Binding a Rothia histidine kinase with a helical minibinder

The target is a histidine kinase from Rothia, represented by a sequence that may cover only one domain of the protein. Its partner is a minibinder of 90 residues.

Target sequence: MRWQRLFEDFESRWAAQRQRGIEEDAAEESRLIAARSTMTELLGAHQGAALRLMTASGRTVAGALESVGADWVLVLQRGEEHLVPIRAITWWEPASPPRRGASGGTLRFTTALRALAAHREPVRLLSLRGAEEVECEGVIERVGADHLILRLSAEHAGATRSDRGRRVYPFRAIAALAVPARGTEADGR

Starting binder sequence: SKYDEMAEILREALAEASDSEVRQLLKDNLFIAEHLASIEAQGGEESEEQRAAREQQEAAMRKNLRFVLEQTKDSPSMQAKVRRLQRFLQ

Predicted starting complex, target first:
């Protein structure tokens, strides 16, 4: 609180602001507009552009922001699509200013997950165990309202049993899912 | 399938639309339609879980189409396409 008041006092004591009354009014209006934007709306304004984001597991994902849903983003990096829940984004860096009028979509995380499950897409699921990122490979077997069931893949070449158990991941424990991109040339990228 | 037909109409609507919010909702519905068409092409009986998911996805498409209909009142061509799509989802 004290350093916040210090910043407010510093700004109000800025003597040059008296002769910039018109400029200050315009700047205040811009700040009010920015304060009303949600994270999803701001991300939606960057759809199609490059960005860099940090997931809750400490992994950086950098590439084209291909899609923004109601509660997730899809970033294309080196031939992999990274499906990242917005709540799992620690921070992100835009490559360009936001565009007015642009918006993200309405698809829910469950819809994206159900598409992966229906196509039996192999996924790498990145989750948290304390401060450590844990990666598991498998196929999404089921998608509930707030969780998914992952059927684990065989992890060992030559293992006598390839049938792995199931893990249930609440969405809040998921930092990202990585999936090979369907539209990316395997050789070229 | 009805989803393949819907996808074709959605691609035509998307080629016509200029408003970014309208375009995004059409893309969302196209994604769902292509997904459901793919599931249907795989064949087999629909499980109870798959039916519930499909019904949820169709409800999402209906909601998006209502918004598009409201936002494109000045375009008779777009109105016609959206109403055709709505008929698939009755």
């Amino acid at each position: 609180m004290r350093w916040q008041r210090l910043f407010e006092d510093f700004e109000s004591r800025w003597a040059a602001q008296r002769q910039r009354g018109i400029e200050e009014d315009a700047a205040e209006e811009s700040r009010l507009i920015a304060a009303r934007s949600t994270m999803t709306e701001l991300l939606g304004a960057h759809q199609g552009a490059a960005l860099r984001l940090m997931t809750a597991s400490g992994r950086t994902v950098a590439g084209a922001l291909e899609s923004v849903g109601a509660d997730w983003v899809l970033v294309l990096q080196r031939g992999e699509e990274h499906l990242v829940p917005i709540r799992a984004i620690t921070w992100w860096e835009p490559a360009s200013p936001p565009r007015r009028g642009a918006s993200g979509g309405t698809l829910r995380f469950t819809t994206a997950l159900r598409a992966l499950a229906a196509h039996r897409e192999p996924v790498r699921l990145l989750s948290l165990r304390g401060a450590e990122e844990v990666e598991c490979e498998g196929v999404i077997e089921r998608v509930g309202a707030d969780h998914l069931i992952l059927r684990l893949s065989a992890e060992h070449a030559g293992a006598t049993r390839s049938d792995r158990g199931r893990r249930v991941y609440p969405f809040r424990a998921i930092a990202a899912l990585a999936v090979p991109a369907r539209g990316t040339e395997a050789d070229g990228r | 399938s009805k989803y393949d037909e819907m996808a074709e109409i959605l691609r035509e609507a998307l080629a016509e639309a200029s408003d970014s919010e309208v375009r995004q909702l059409l893309k969302d519905n196209l994604f769902i339609a292509e997904h459901l068409a793919s599931i249907e092409a795989q064949g087999g009986e629909e499980s109870e879980e798959q039916r519930a998911a499909r019904e949820q996805q169709e409800a999402a498409m209906r909601k998006n189409l209502r918004f598009v209909l409201e936002q494109t009142k000045d375009s008779p061509s777009m109105q016609a396409k959206v109403r055709r799509l709505q008929r698939f989802l009755q």

The site centres on a glycine-rich loop of the target, from G101 to R108, and the following helix, which presents T111, R114, A115, A118 and H119. Target residues Q47 and R142 join the site from elsewhere in the chain, and the binder meets this surface with its second and third helices. All structures and effects on binding described here come from computation, not measurement. Each mutant is compared with the reference, meaning the best design up to that point, which at first is the starting binder.

The substitution L25N replaces a leucine in the binder's second helix that only grazes target T106. The mutant is predicted to be a far worse binder. No reliable bound arrangement emerges for it, so contacts cannot explain the result. One possibility is that the leucine supports the binder's own fold, a role for which the polar asparagine is poorly suited.

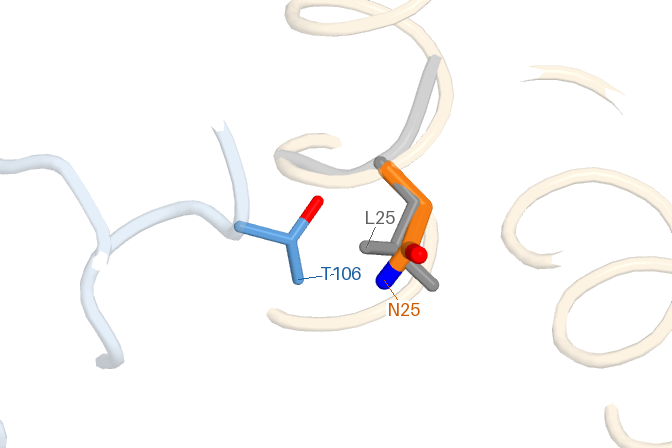
L25N laid onto the reference pose beside target T106, with the old side chain in gray, the new one in orange and the target in blue. The close-ups each come from a single predicted structure, whose polar contacts are dashed; some don't hold up in repeat predictions, and the text doesn't count them.

In the same helix, S20D alters a serine that hydrogen bonds to the backbone of target G101. The modelled variant associates far less readily than the reference. Its position on the target is uncertain, but a charged carboxylate may be hard to accommodate so close to the loop's backbone.

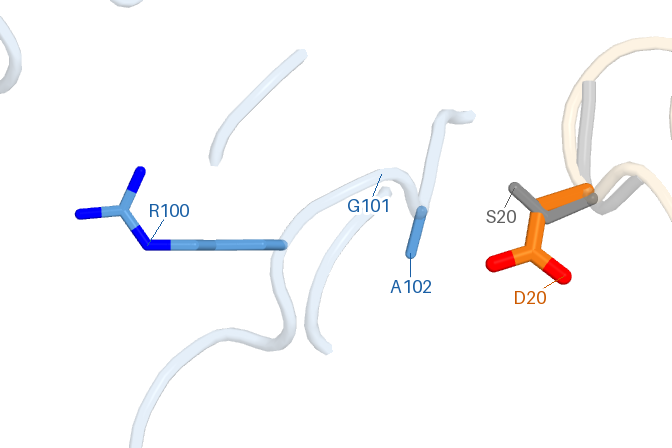
S20D laid onto the reference pose, with target R100, G101 and A102.

Q57D lies in the binder's third helix, where the glutamine makes marginal contact with target T111 and R114. Carrying Q57D, the binder is predicted to bind far better than the reference. The aspartate forms a hydrogen bond to T111, and its negative charge probably suits a surface bearing R108 and R114. This mutant becomes the reference.

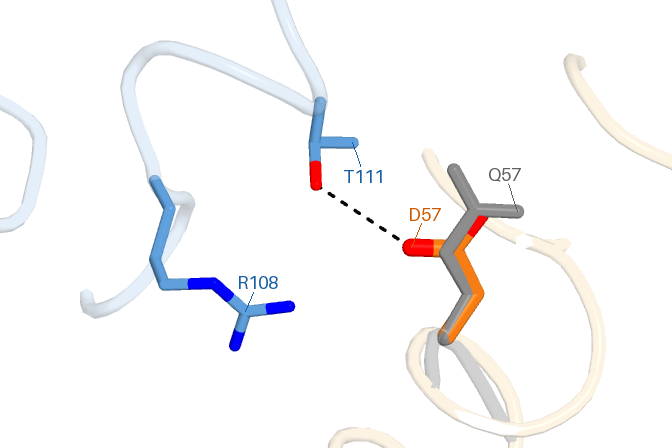
Q57D with target R108 and T111, the earlier binder laid onto the mutant's pose.

R23H changes a second-helix arginine that just brushes target E11. The substitution is computed to be roughly neutral for binding. The histidine has no lasting contact with the target, which suggests that the arginine contributes little there. The reference keeps R23.

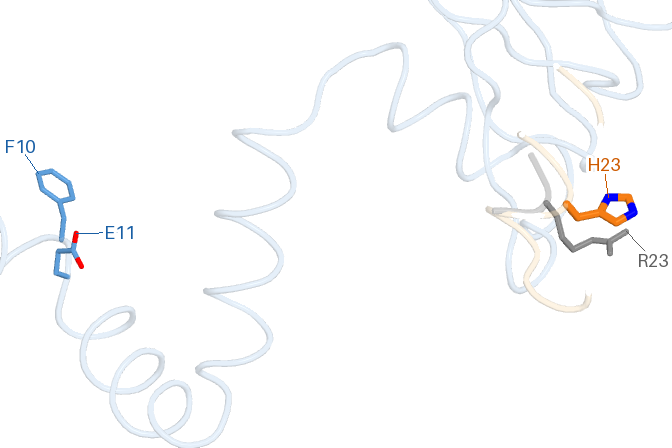
R23H shown with target F10 and E11.

A60L enlarges a third-helix alanine that scarcely reaches target R108. Against the target, the variant is predicted to perform better than the reference. The leucine rests against target T106 and L107, probably covering nonpolar surface that a methyl group leaves exposed. A60L joins Q57D in the reference.

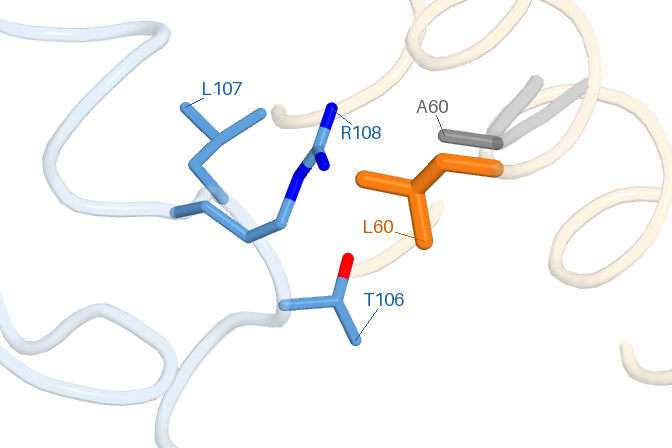
A60L shown with target T106, L107 and R108.

S38E replaces a second-helix serine lying at the edge of contact with target H119. If this substitution is made, binding is expected to be comparable to that of the reference. The longer glutamate does lie against H119, but the contact may be too peripheral to matter, and the change is not kept.

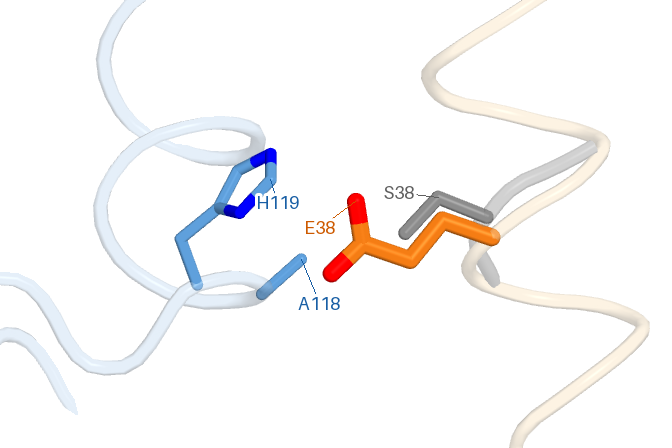
S38E beside target A118 and H119.

F31I changes a second-helix phenylalanine whose ring sits against target L107, T111 and A115. The prediction is for a much poorer binder. Isoleucine retains the contact with L107 but loses those on the target helix, so the broad ring seems to be needed to span loop and helix together.

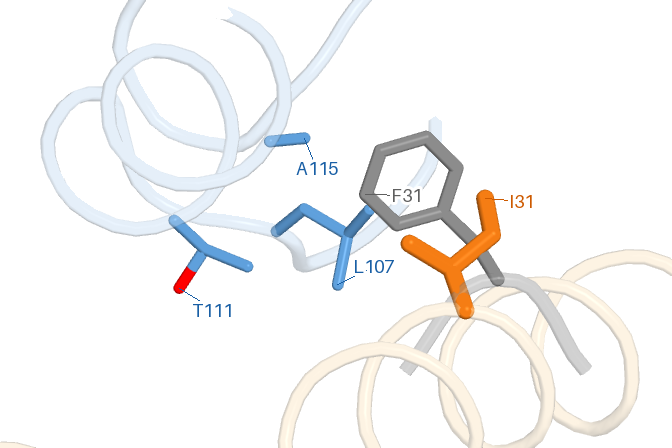
F31I shown with target L107, T111 and A115.

S20A removes the hydroxyl from the binder serine that bonds to the backbone of target G101. In the model, this variant associates about as readily as the reference. Alanine sits against G101 without the hydrogen bond. Taken with S20D, this suggests that being small and uncharged matters more here than the bond itself. The serine stays.

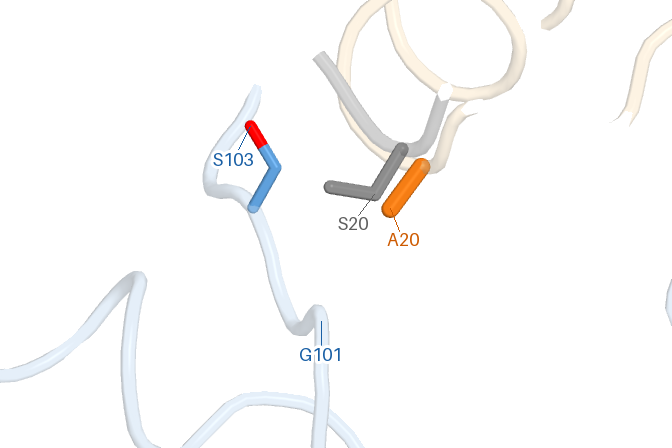
S20A beside target G101 and S103.

I32Y puts an aromatic side chain in place of a second-helix isoleucine that leans on target L107. With I32Y, the binder is computed to bind far worse than the reference. The tyrosine touches both L107 and T111, but binder L60 loses its hold on target T106 and L107. The larger ring probably crowds the space around L107, gaining its own contact at a neighbour's expense.

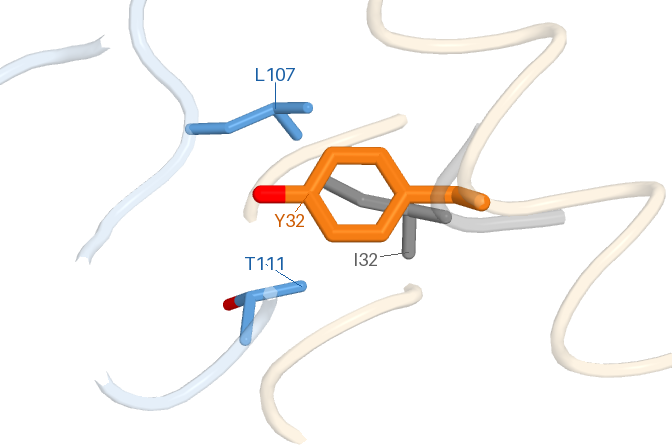
I32Y shown with target L107 and T111.

F31V places a small branched residue where the binder's phenylalanine spans target L107, T111 and A115. The substitution is a large predicted loss for binding. Like isoleucine, valine reaches only L107. Both are hydrophobic, so the position appears to call for the size and shape of the ring as well as its nonpolar character.

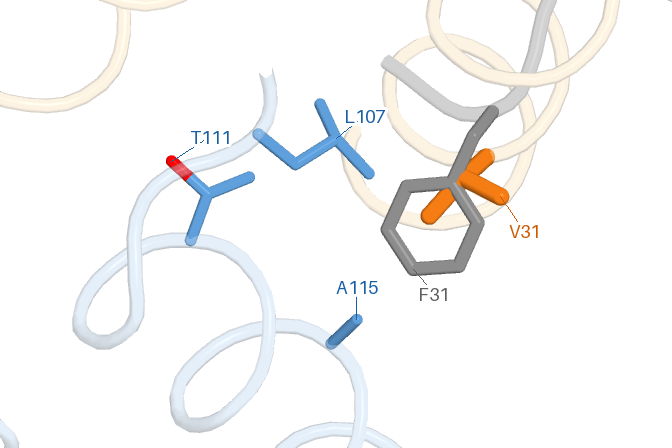
F31V shown with target L107, T111 and A115.

Q56E gives a negative charge to a third-helix position where glutamine lightly touches target R108. The modelled variant performs on par with the reference. The glutamate forms salt bridges with target R108 and R114, yet their benefit may be offset by the cost of drawing water away from the charged groups. The substitution is not carried forward.

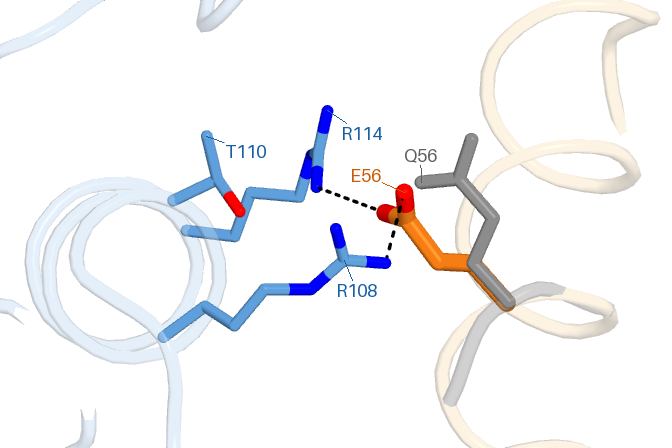
Q56E shown with target R108, T110 and R114.

A53K replaces a third-helix alanine that nestles against target R114. With lysine here, binding is expected to be far poorer. The mutant cannot be placed on the target with any certainty. A long, positively charged side chain would plausibly both crowd and repel the arginine.

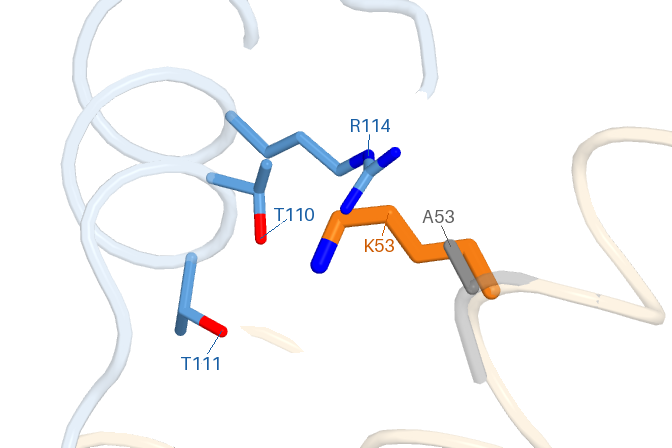
A53K laid onto the reference pose, with target T110, T111 and R114.

Q24E alters a second-helix glutamine that hydrogen bonds to target Q47 and lies along G104 and G105. This mutant is predicted to be a much weaker binder. Glutamate keeps a hydrogen bond to Q47 but loses contact with the glycines. Because the two side chains are nearly alike in shape, the likely cause is the new charge or the loss of the amide's hydrogen bond donor.

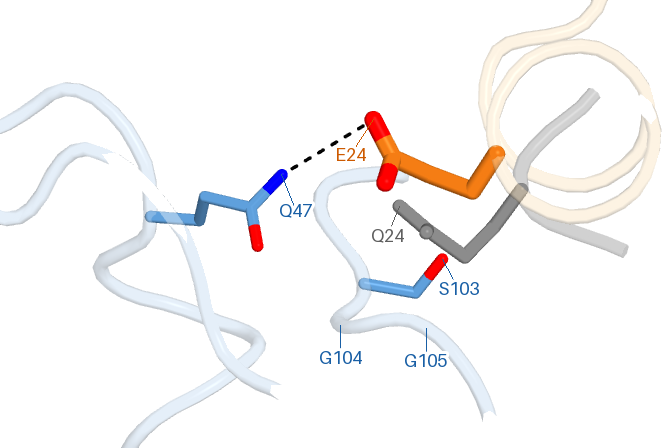
Q24E shown with target Q47, S103, G104 and G105.

Q24R brings the opposite charge to the same binder position, between target Q47 and the loop glycines. The variant is computed to associate far less readily than the reference. Arginine lies along target S103, G104 and G105 and hydrogen bonds to S103 and the G104 backbone, but the bond to Q47 is gone. The results at this position suggest that a neutral amide is best able to engage Q47 and the loop at once.

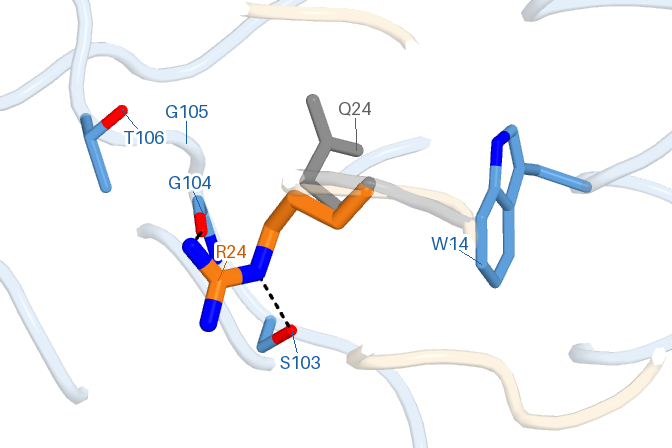
Q24R with target W14 and S103 to T106, the earlier binder laid onto the mutant's pose.

H35L replaces a second-helix histidine that rests on target R114 and A115. Carrying H35L, the binder is predicted to bind better than the reference. Leucine touches the same residues, while binder D57 exchanges its hydrogen bond to target T111 for a salt bridge with R114. The gain may come from a better nonpolar match to A115 and the hydrocarbon stem of R114, from the new ion pair, or from both. The substitution is kept.

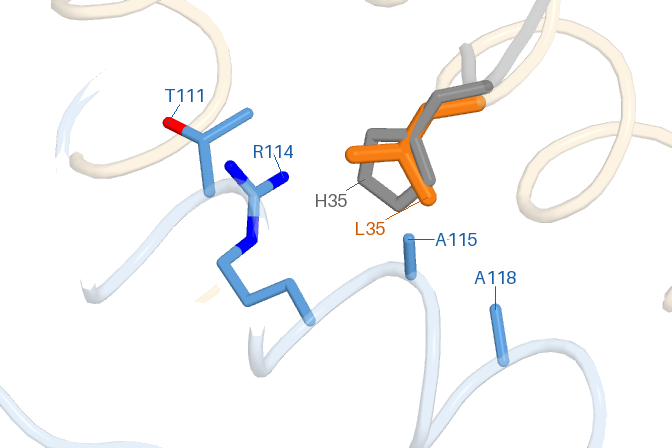
H35L shown with target T111, R114, A115 and A118.

The best design of the series is H35L/Q57D/A60L. It is predicted to bind far better than the starting binder, and its interface is modelled with confidence.

Final binder sequence: SKYDEMAEILREALAEASDSEVRQLLKDNLFIAELLASIEAQGGEESEEQRAAREQDEALMRKNLRFVLEQTKDSPSMQAKVRRLQRFLQ

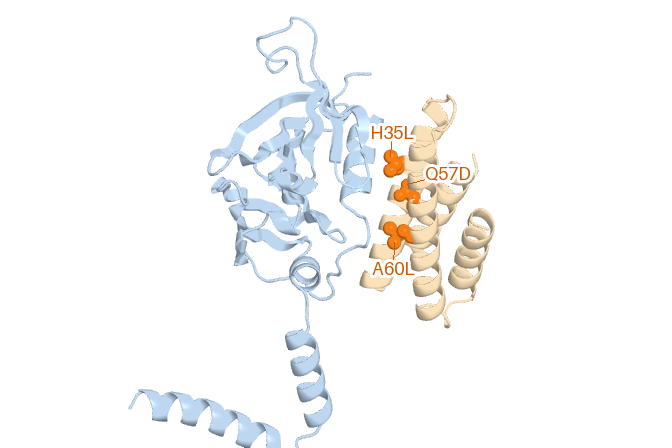
The whole complex, with the target in pale blue, the binder in pale orange and the side chains of H35L/Q57D/A60L as orange spheres.

For this target, the predictions favor a nonpolar centre on the binder, fitted around target L107 and the adjoining helix. It consists of an aromatic ring at position 31, a moderately sized aliphatic residue such as isoleucine at 32, and leucines at 35 and 60. Along the target's loop, they favor glutamine at binder position 24 and a small uncharged residue at 20, while aspartate at 57 suits the neighbourhood of target T111 and R114. Other polar contacts complete the final model, though no mutant tests them: binder D28 and N64 hydrogen bond to target T106, binder Q42 bonds to the backbone of target A118, and binder E49 pairs with target R142.

The predictions argue against smaller branched residues at binder position 31, tyrosine at 32, either glutamate or arginine at 24, and aspartate at 20. They also favor keeping alanine over lysine at 53, and leucine over asparagine at 25, even though that leucine hardly meets the target. Added contacts from glutamate at 38 or 56 bring no clear predicted benefit, so a side chain seems to be worth changing only when it suits the local chemistry and leaves the packing around target L107 intact.